The binder here, an antibody Fv, covers a patch of helix, strands and loops on HicA, a toxin from a toxin-antitoxin system of Halobacteria. The patch mixes greasy methionines with histidines and charged side chains. None of these binders has been made or tested; all structures and binding effects are predicted.

Target sequence: MPEPLRAKSGELTVDEILAAVREGRRVLVEAEMMGSVHEVSLRHDGTTFYCDTPTTLHKHEDEEGMRNCILKMGYARDEE

Starting binder: VH: DVQLQESGPGLVKPSQSLSLTCSVTGYSITSRVLWNWIRQFPGNKLEWMGYITASGRTAYNPSLKNRVSITRDTSKNQFFLKLNSVTAEDTARYYCTRLIAFDIYWGQGTLVTVSA VL: DIVMTQSQKFMSTSVGDRVSITCKASQNDIEMVAWYQQKPGQSPKLLIYSATNRITGVPDRFTGSGSGTDFTLTINNMKSEDLADYFCQQLHSIPDTFGAGTKLELK

Predicted complex (target, then binder):
């Protein structure tokens, strides 16, 4: 099993995160939310994309949904 | 201290284009956030219109996709709404917003009336 | 599109009451639900994010609950300054749709 890819928010682009999770690798993002630092797990199980936050598990059926989630949550560096 | 301020013509004739500016102070639009346009119709219904990112990536409400465009000018710290072929049904208060994570900051909104 | 239904457009209430405002999603497993308060002449104000999390500075008499399709904003010990319109919004899928709103009124 590949080792999880660890990053701070903004360290990876959206495309880098998506490439890693498509390969079955978990991406662990250190994110600040409401004054506290949290770890979020981003993954794909072959069917469903997951954003596993400290409070909830978010599911997306396709890559577009996951991309919008990653951007909306500020986990990634935004590049063309 | 962050401020978002909408500006543009308050009266637009049918079939013309509606153009609005969101001027942002106290925060750079080049940050990792989403810059949205949301409108509120008479009767209080709210509709998300679309967003633009710092790099210029956009997403639009499918019901408006062929009429709406959102652009930005990072040198002026502004982003813009254009809505083509307006009708009276586009009369609304238009807000620009900043969305980051779970937090959303709203401008004051500007009323746009579409009338002959 | 995910439809967010607030079945009550108006609710009559009194100061001190416990008020529950409901929002139903047309799709299961949406957890990214926000609640907003809007007073006349003002922009919407975010109260609750991710269905249950109170924004800093929002009084603890406001609580969000629910999961899946059924979400509730509860105001315990209602105060006169809580008379406003309340909206839910889903942020799960584009377009980020809103409920039609619920207006709290005095009896």
């Amino acid at each position: 099993m590949p080792e999880p890819l660890r990053a701070k928010s903004g360290e990876l682009t959206v495309d880098e995160i998506l490439a890693a999770v498509r390969e079955g690798r978990r991406v662990l993002v250190e994110a600040e939310m409401m004054g506290s630092v949290h770890e979020v797990s981003l993954r794909h199980d072959g069917t469903t994309f997951y954003c596993d936050t400290p409070t909830t598990l978010h599911k997306h059926e396709d890559e577009e949904g996951m991309r919008n989630c990653i951007l909306k949550m500020g986990y990634a560096r935004d590049e063309e | 201290d962050v401020q978002l301020q909408e500006s543009g013509p308050g009266l637009v004739k049918p079939s013309q284009s509606l153009s609005l500016t969101c001027s942002v102070t106290g925060y750079s639009i080049t940050s990792r956030v989403l810059w949205n346009w949301i409108r509120q119709f008479p009767g209080n219904k709210l509709e998300w219109m679309g967003y633009i990112t710092a790099s210029g990536r956009t997403a639009y409400n499918p019901s408006l996709k062929n009429r709406v465009s959102i652009t930005r000018d990072t040198s002026k710290n502004q982003f813009f709404l254009k809505l083509n072929s307006v009708t009276a049904e586009d009369t609304a208060r238009y807000y620009c917003t900043r969305l980051i994570a779970f937090d959303i900051y709203w401008g004051q909104g500007t009323l746009v009336t579409v009338s002959a | 599109d995910i439809v967010m239904t607030q079945s009550q457009k108006f609710m009559s209430t009194s100061v001190g009451d416990r008020v529950s405002i409901t929002c139903k999603a047309s799709q299961n497993d949406i957890e990214m639900v926000a609640w907003y308060q809007q007073k006349p002449g003002q922009s919407p104000k975010l109260l609750i994010y991710s269905a249950t999390n109170r924004i800093t500075g929002v009084p603890d008499r406001f609580t969000g609950s629910g999961s899946g399709t059924d979400f509730t904003l509860t105001i315990n010990n209602m105060k006169s300054e809580d008379l406003a319109d309340y909206f839910c919004q889903q942020l799960h899928s584009i377009p980020d749709t809103f409920g039609a709103g619920t207006k709290l009124e005095l009896k």

Numbering is sequential along each chain, not by an antibody scheme. Every round starts from the best design so far and is compared with it.

## Round 1: Three loops

With heavy Thr53→Asn, heavy Phe102→Ile and light Leu91→Gln, the binder is predicted to bind far less tightly. The original residues touch target Asp78, Met73 and Lys72, respectively. The variant cannot be placed reliably on the target, so contacts cannot explain the loss. All three are dropped.

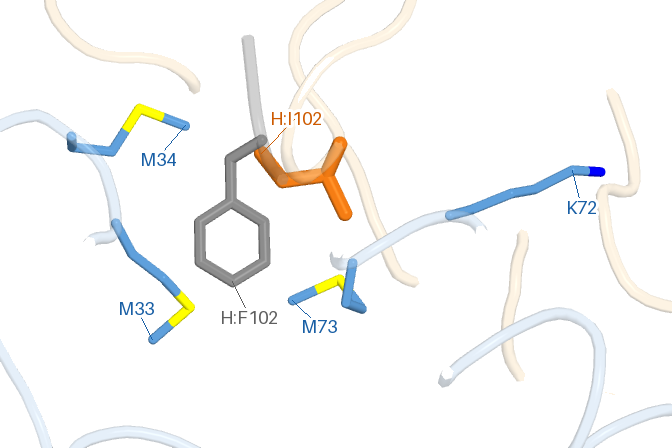
Heavy Phe102→Ile, with the old side chain in gray, the new in orange, and target Met33, Met34, Lys72 and Met73 in blue. Each close-up shows one of several predicted models, with close polar atoms joined by dashes; a bond that most other predictions lack is treated as absent in the text.

## Round 2: Heavy 55

Our model suggests that heavy Ser55→Ile hinders recognition of the target. Isoleucine still lies against target Asp78, Glu79 and Glu80 and keeps the backbone hydrogen bond to Asp78, but loses the side-chain one. This acidic loop probably prefers a hydroxyl to a hydrocarbon, and serine stays.

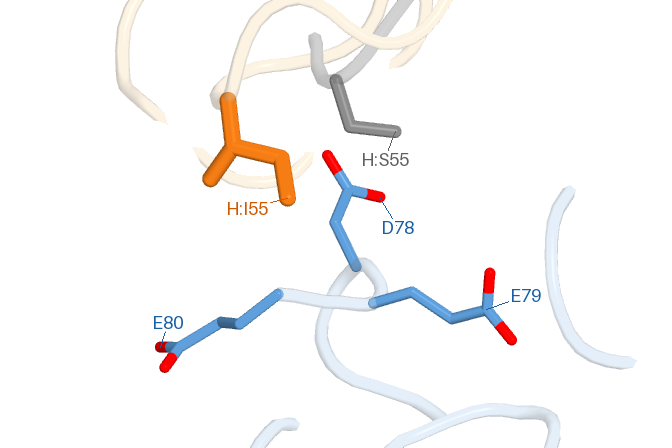
Heavy Ser55→Ile beside target Asp78, Glu79 and Glu80.

## Round 3: Heavy 34 and 57, light 96

With heavy Leu34→Gly, heavy Arg57→Ser and light Asp96→Pro introduced, predicted affinity falls sharply. Beforehand, the leucine rests on target Leu71 and Lys72, the arginine hydrogen-bonds to Glu79's backbone, and the aspartate forms a salt bridge with Lys72. Removing those side chains plausibly costs too much, though no dependable structure emerges to show it. The set is discarded.

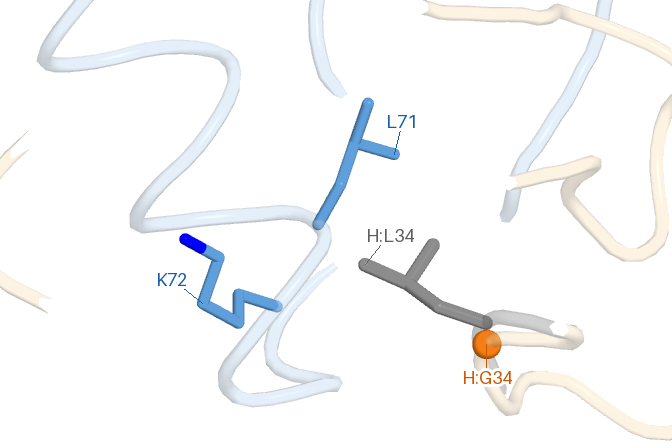
Heavy Leu34→Gly, laid onto the earlier design's pose, near target Leu71 and Lys72.

## Round 4: Heavy 102

With heavy Phe102→Tyr, the modelled binder appears to bind more tightly. The ring keeps target Met73 and now reaches Met33, while heavy Ala101 also meets Met73. Aromatic rings pair well with methionine, so fuller packing may explain the gain. Tyrosine is carried forward.

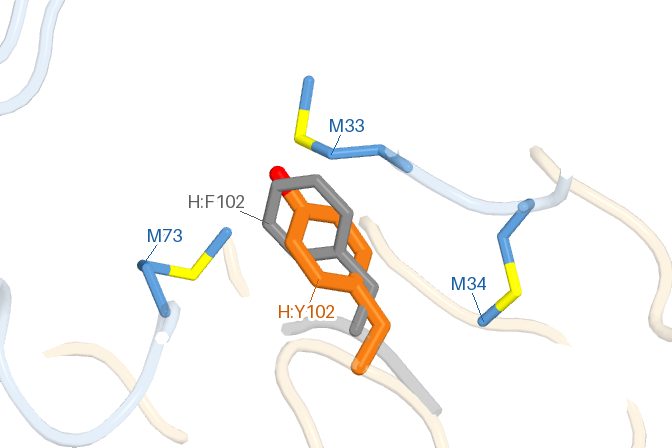
Heavy Phe102→Tyr among target Met33, Met34 and Met73.

## Round 5: Heavy 34

Our model suggests that heavy Leu34→Ile impairs recognition. Leucine touches both target Leu71 and Lys72, whereas isoleucine reaches only Lys72, and heavy Ala101 loses target Met73. Branching nearer the backbone seems to fit this helix less well. Leucine stays.

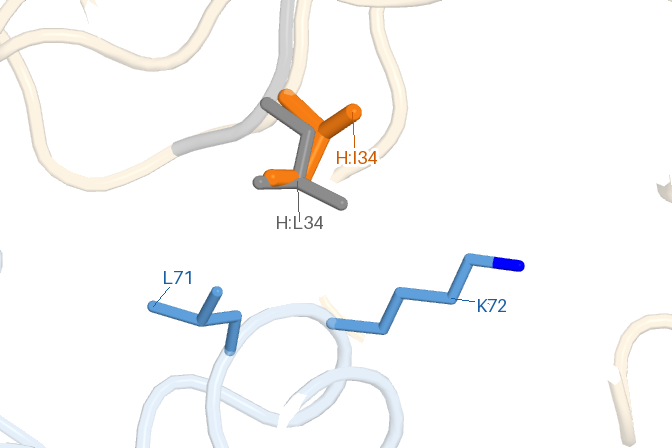
Heavy Leu34→Ile next to target Leu71 and Lys72.

## Round 6: Light 31

With light Glu31→Thr introduced, computed affinity rises. Threonine retains the contact with target Thr56 and adds a hydrogen bond to His58, suggesting that a short polar side chain suits this strand. Elsewhere, heavy Arg57 gains a salt bridge with target Asp78 while some hydrogen bonds disappear, so the benefit may not be purely local. The replacement is kept.

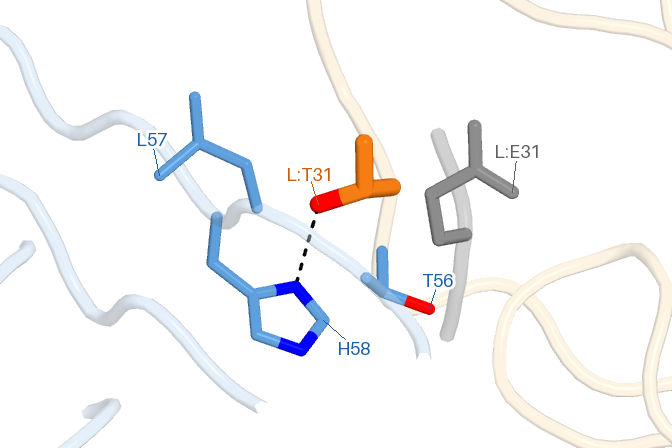
Light Glu31→Thr alongside target Thr56, Leu57 and His58.

## Round 7: Three tryptophans

With heavy Leu34→Trp, light Tyr49→Trp and light Ile94→Trp, the binder is expected to bind much less tightly. Heavy Trp34 keeps target Leu71 and Lys72, light Trp49 keeps target Met33 but loses Met34, and light Trp94 only grazes target Asn68. Heavy Tyr102 also leaves target Met73. The combined bulk may disturb the methionine packing, and none is retained.

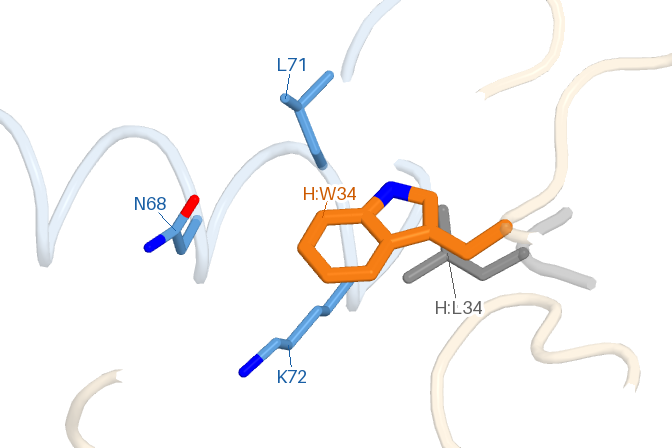
Heavy Leu34→Trp near target Asn68, Leu71 and Lys72.

## Round 8: Heavy 54

Our model suggests that heavy Ala54→Tyr hinders recognition. Alanine has no lasting target contact, while tyrosine leans on target Arg77 and Asp78 and hydrogen-bonds to the latter's backbone. However, heavy Arg57 loses target Glu80 and heavy Asp103 loses target Met34, which may outweigh the local gain. The replacement is set aside.

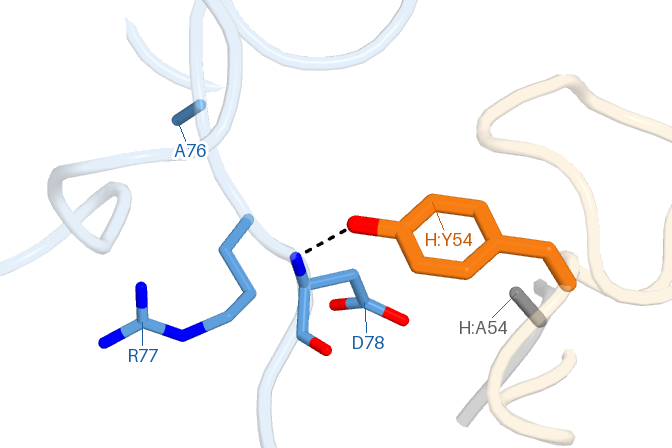
Heavy Ala54→Tyr beside target Ala76, Arg77 and Asp78.

## Round 9: Heavy 103 and light 31

With heavy Asp103→Glu and light Thr31→Leu introduced, predicted affinity drops steeply. Either acid touches target Met34. Leucine lies against target His58 but gives up threonine's hydrogen bond there and its contact with Thr56. That is a plausible cause, although the two replacements are not separated. Both are dropped.

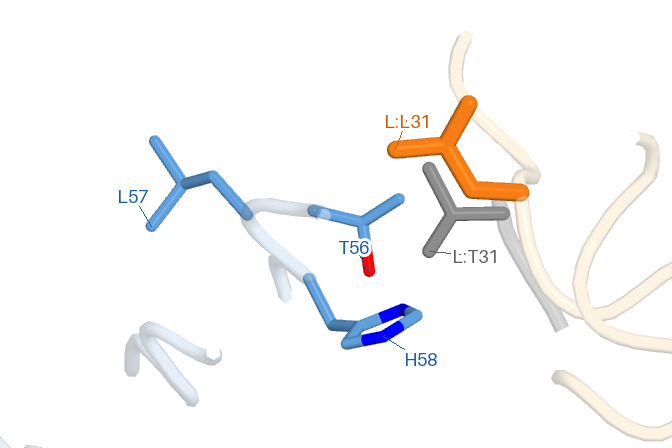
Light Thr31→Leu with target Thr56, Leu57 and His58.

## Round 10: Heavy 30

With heavy Thr30→Asn, the modelled binder appears to bind about as tightly. Neither residue holds a steady contact with the target, and the shifts elsewhere seem to balance out. Threonine remains.

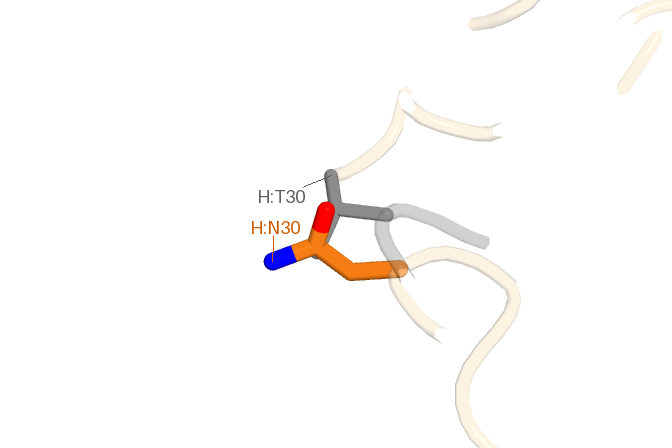
Heavy Thr30→Asn, with no target residue close enough to draw.

## Round 11: Heavy 29 and 54

Our model suggests that heavy Ile29→Asn together with heavy Ala54→Tyr enhances recognition. Heavy 29 makes no lasting target contact before or after, while the tyrosine adds one with target Asp78. Nearby, heavy Ser31 gains packing with target Arg77 and a backbone hydrogen bond to Asp78, though heavy Ala101 loses target Lys72 and Met73.

The same tyrosine was unfavorable alone in round 8, so the asparagine makes the difference in this pairing, perhaps by reshaping its own loop. Both are carried forward.

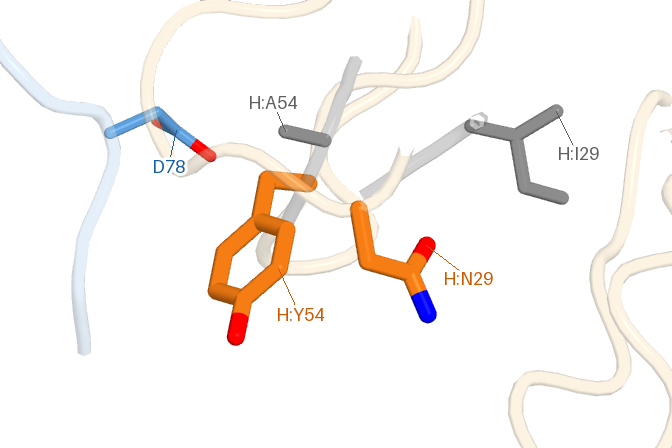
Heavy Ala54→Tyr and Ile29→Asn with target Asp78.

## Round 12: The third light-chain loop

With light Leu91→Asp, Ser93→Arg and Ile94→Leu introduced, computed affinity rises. Light 91 keeps its backbone hydrogen bond to target Asn68 and its packing with Lys72, light 93 still only brushes Asn68, and light 94 now settles against it. Closer packing and an acid near the lysine could both help, but neither is isolated. All three are kept.

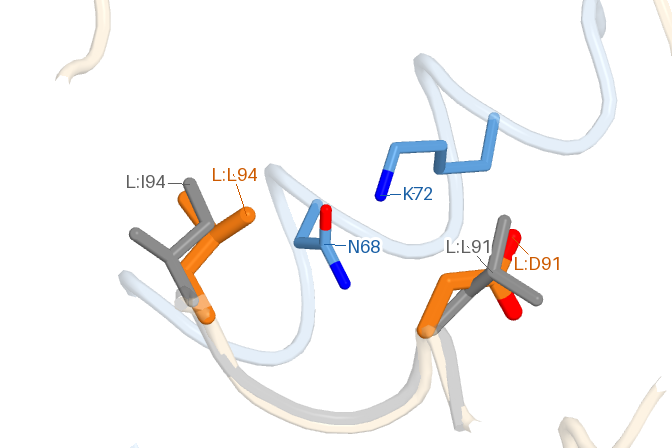
Light Leu91→Asp and Ile94→Leu near target Asn68 and Lys72.

## Round 13: Heavy 54 and light 32

With heavy Tyr54→His and light Met32→Tyr, the binder is predicted to bind less tightly. Histidine trades packing against target Asp78 for a backbone hydrogen bond. Light 32 keeps target His58, Cys69 and Met73 but exchanges Lys72 for His60. Flexible methionine may fit here better than a rigid ring, though either replacement could be responsible. Neither is adopted.

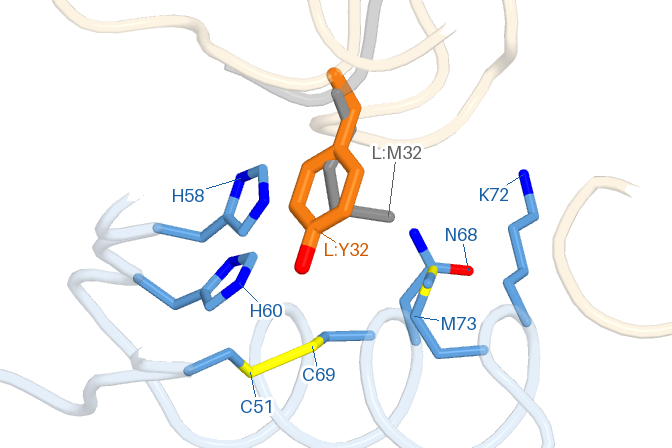
Light Met32→Tyr among target His58, His60, Cys69, Lys72 and Met73.

## Round 14: Two threonines

Our model suggests that heavy Thr53→Ile with light Thr56→Gly has little effect on recognition. Isoleucine loses the hydrogen bond to target Asp78 but still touches it and adds Leu71, possibly an even trade. Light 56 only skims target Met34 in either form. Both threonines stay.

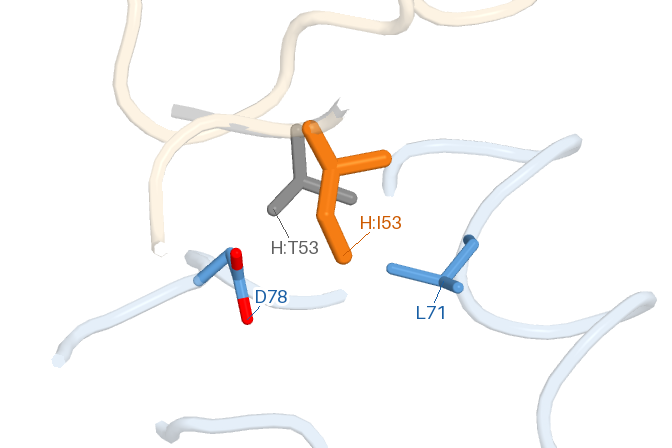
Heavy Thr53→Ile with target Leu71 and Asp78.

## Round 15: Two glutamates

With heavy Leu99→Glu and light Leu94→Glu introduced, predicted affinity holds roughly steady. Heavy 99 goes from grazing target Lys72 to forming a salt bridge with it, while light 94 largely lets go of target Asn68. These effects may cancel, or the lysine, already paired with light Asp96, may gain little from another acid. Neither is kept.

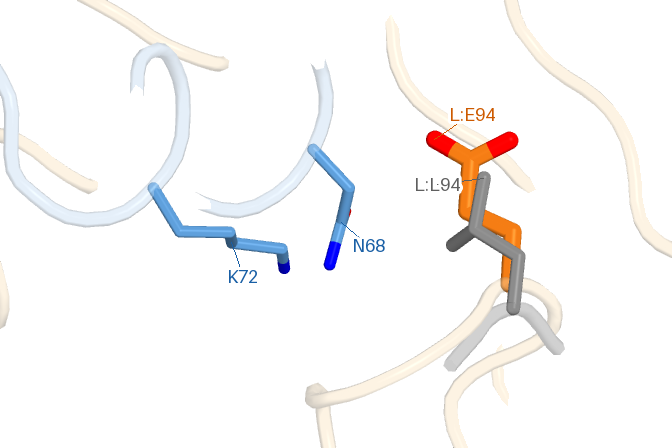
Light Leu94→Glu near target Asn68 and Lys72.

## What HicA wants from a binder

The best design overall carries heavy Ile29→Asn, Ala54→Tyr and Phe102→Tyr, plus light Glu31→Thr, Leu91→Asp, Ser93→Arg and Ile94→Leu. It is predicted to bind far better than the starting design, and its interface is modelled with confidence.

Final binder: VH: DVQLQESGPGLVKPSQSLSLTCSVTGYSNTSRVLWNWIRQFPGNKLEWMGYITYSGRTAYNPSLKNRVSITRDTSKNQFFLKLNSVTAEDTARYYCTRLIAYDIYWGQGTLVTVSA VL: DIVMTQSQKFMSTSVGDRVSITCKASQNDITMVAWYQQKPGQSPKLLIYSATNRITGVPDRFTGSGSGTDFTLTINNMKSEDLADYFCQQDHRLPDTFGAGTKLELK

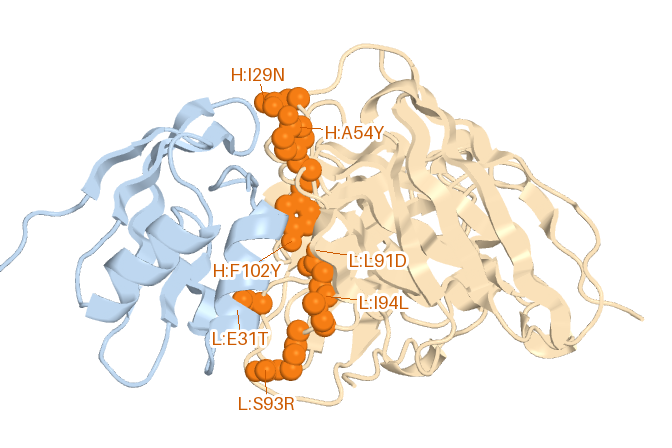
The final complex, with the target in pale blue, the binder in pale orange and side chains that differ from the start as orange spheres.

On the target's helix, the predictions favor surrounding Lys72 with an acid at light 96 and packing from heavy Leu34, heavy Tyr102 and light Met32, the last two also covering target Met73. Light Asp91, Arg93 and Leu94 are favored as a group. On the strand, they favor a small hydrogen-bonding residue at light 31, facing target His58. Around target Asp78, they favor serine at heavy 55, and tyrosine at heavy 54 when heavy Asn29 accompanies it.

The predictions argue against isoleucine at heavy 34 or 55, against adding several tryptophans together, and against stripping out several contacting side chains at once. A new hydrogen bond or salt bridge is no guarantee of a predicted gain, so weigh it against what the rest of the interface gives up.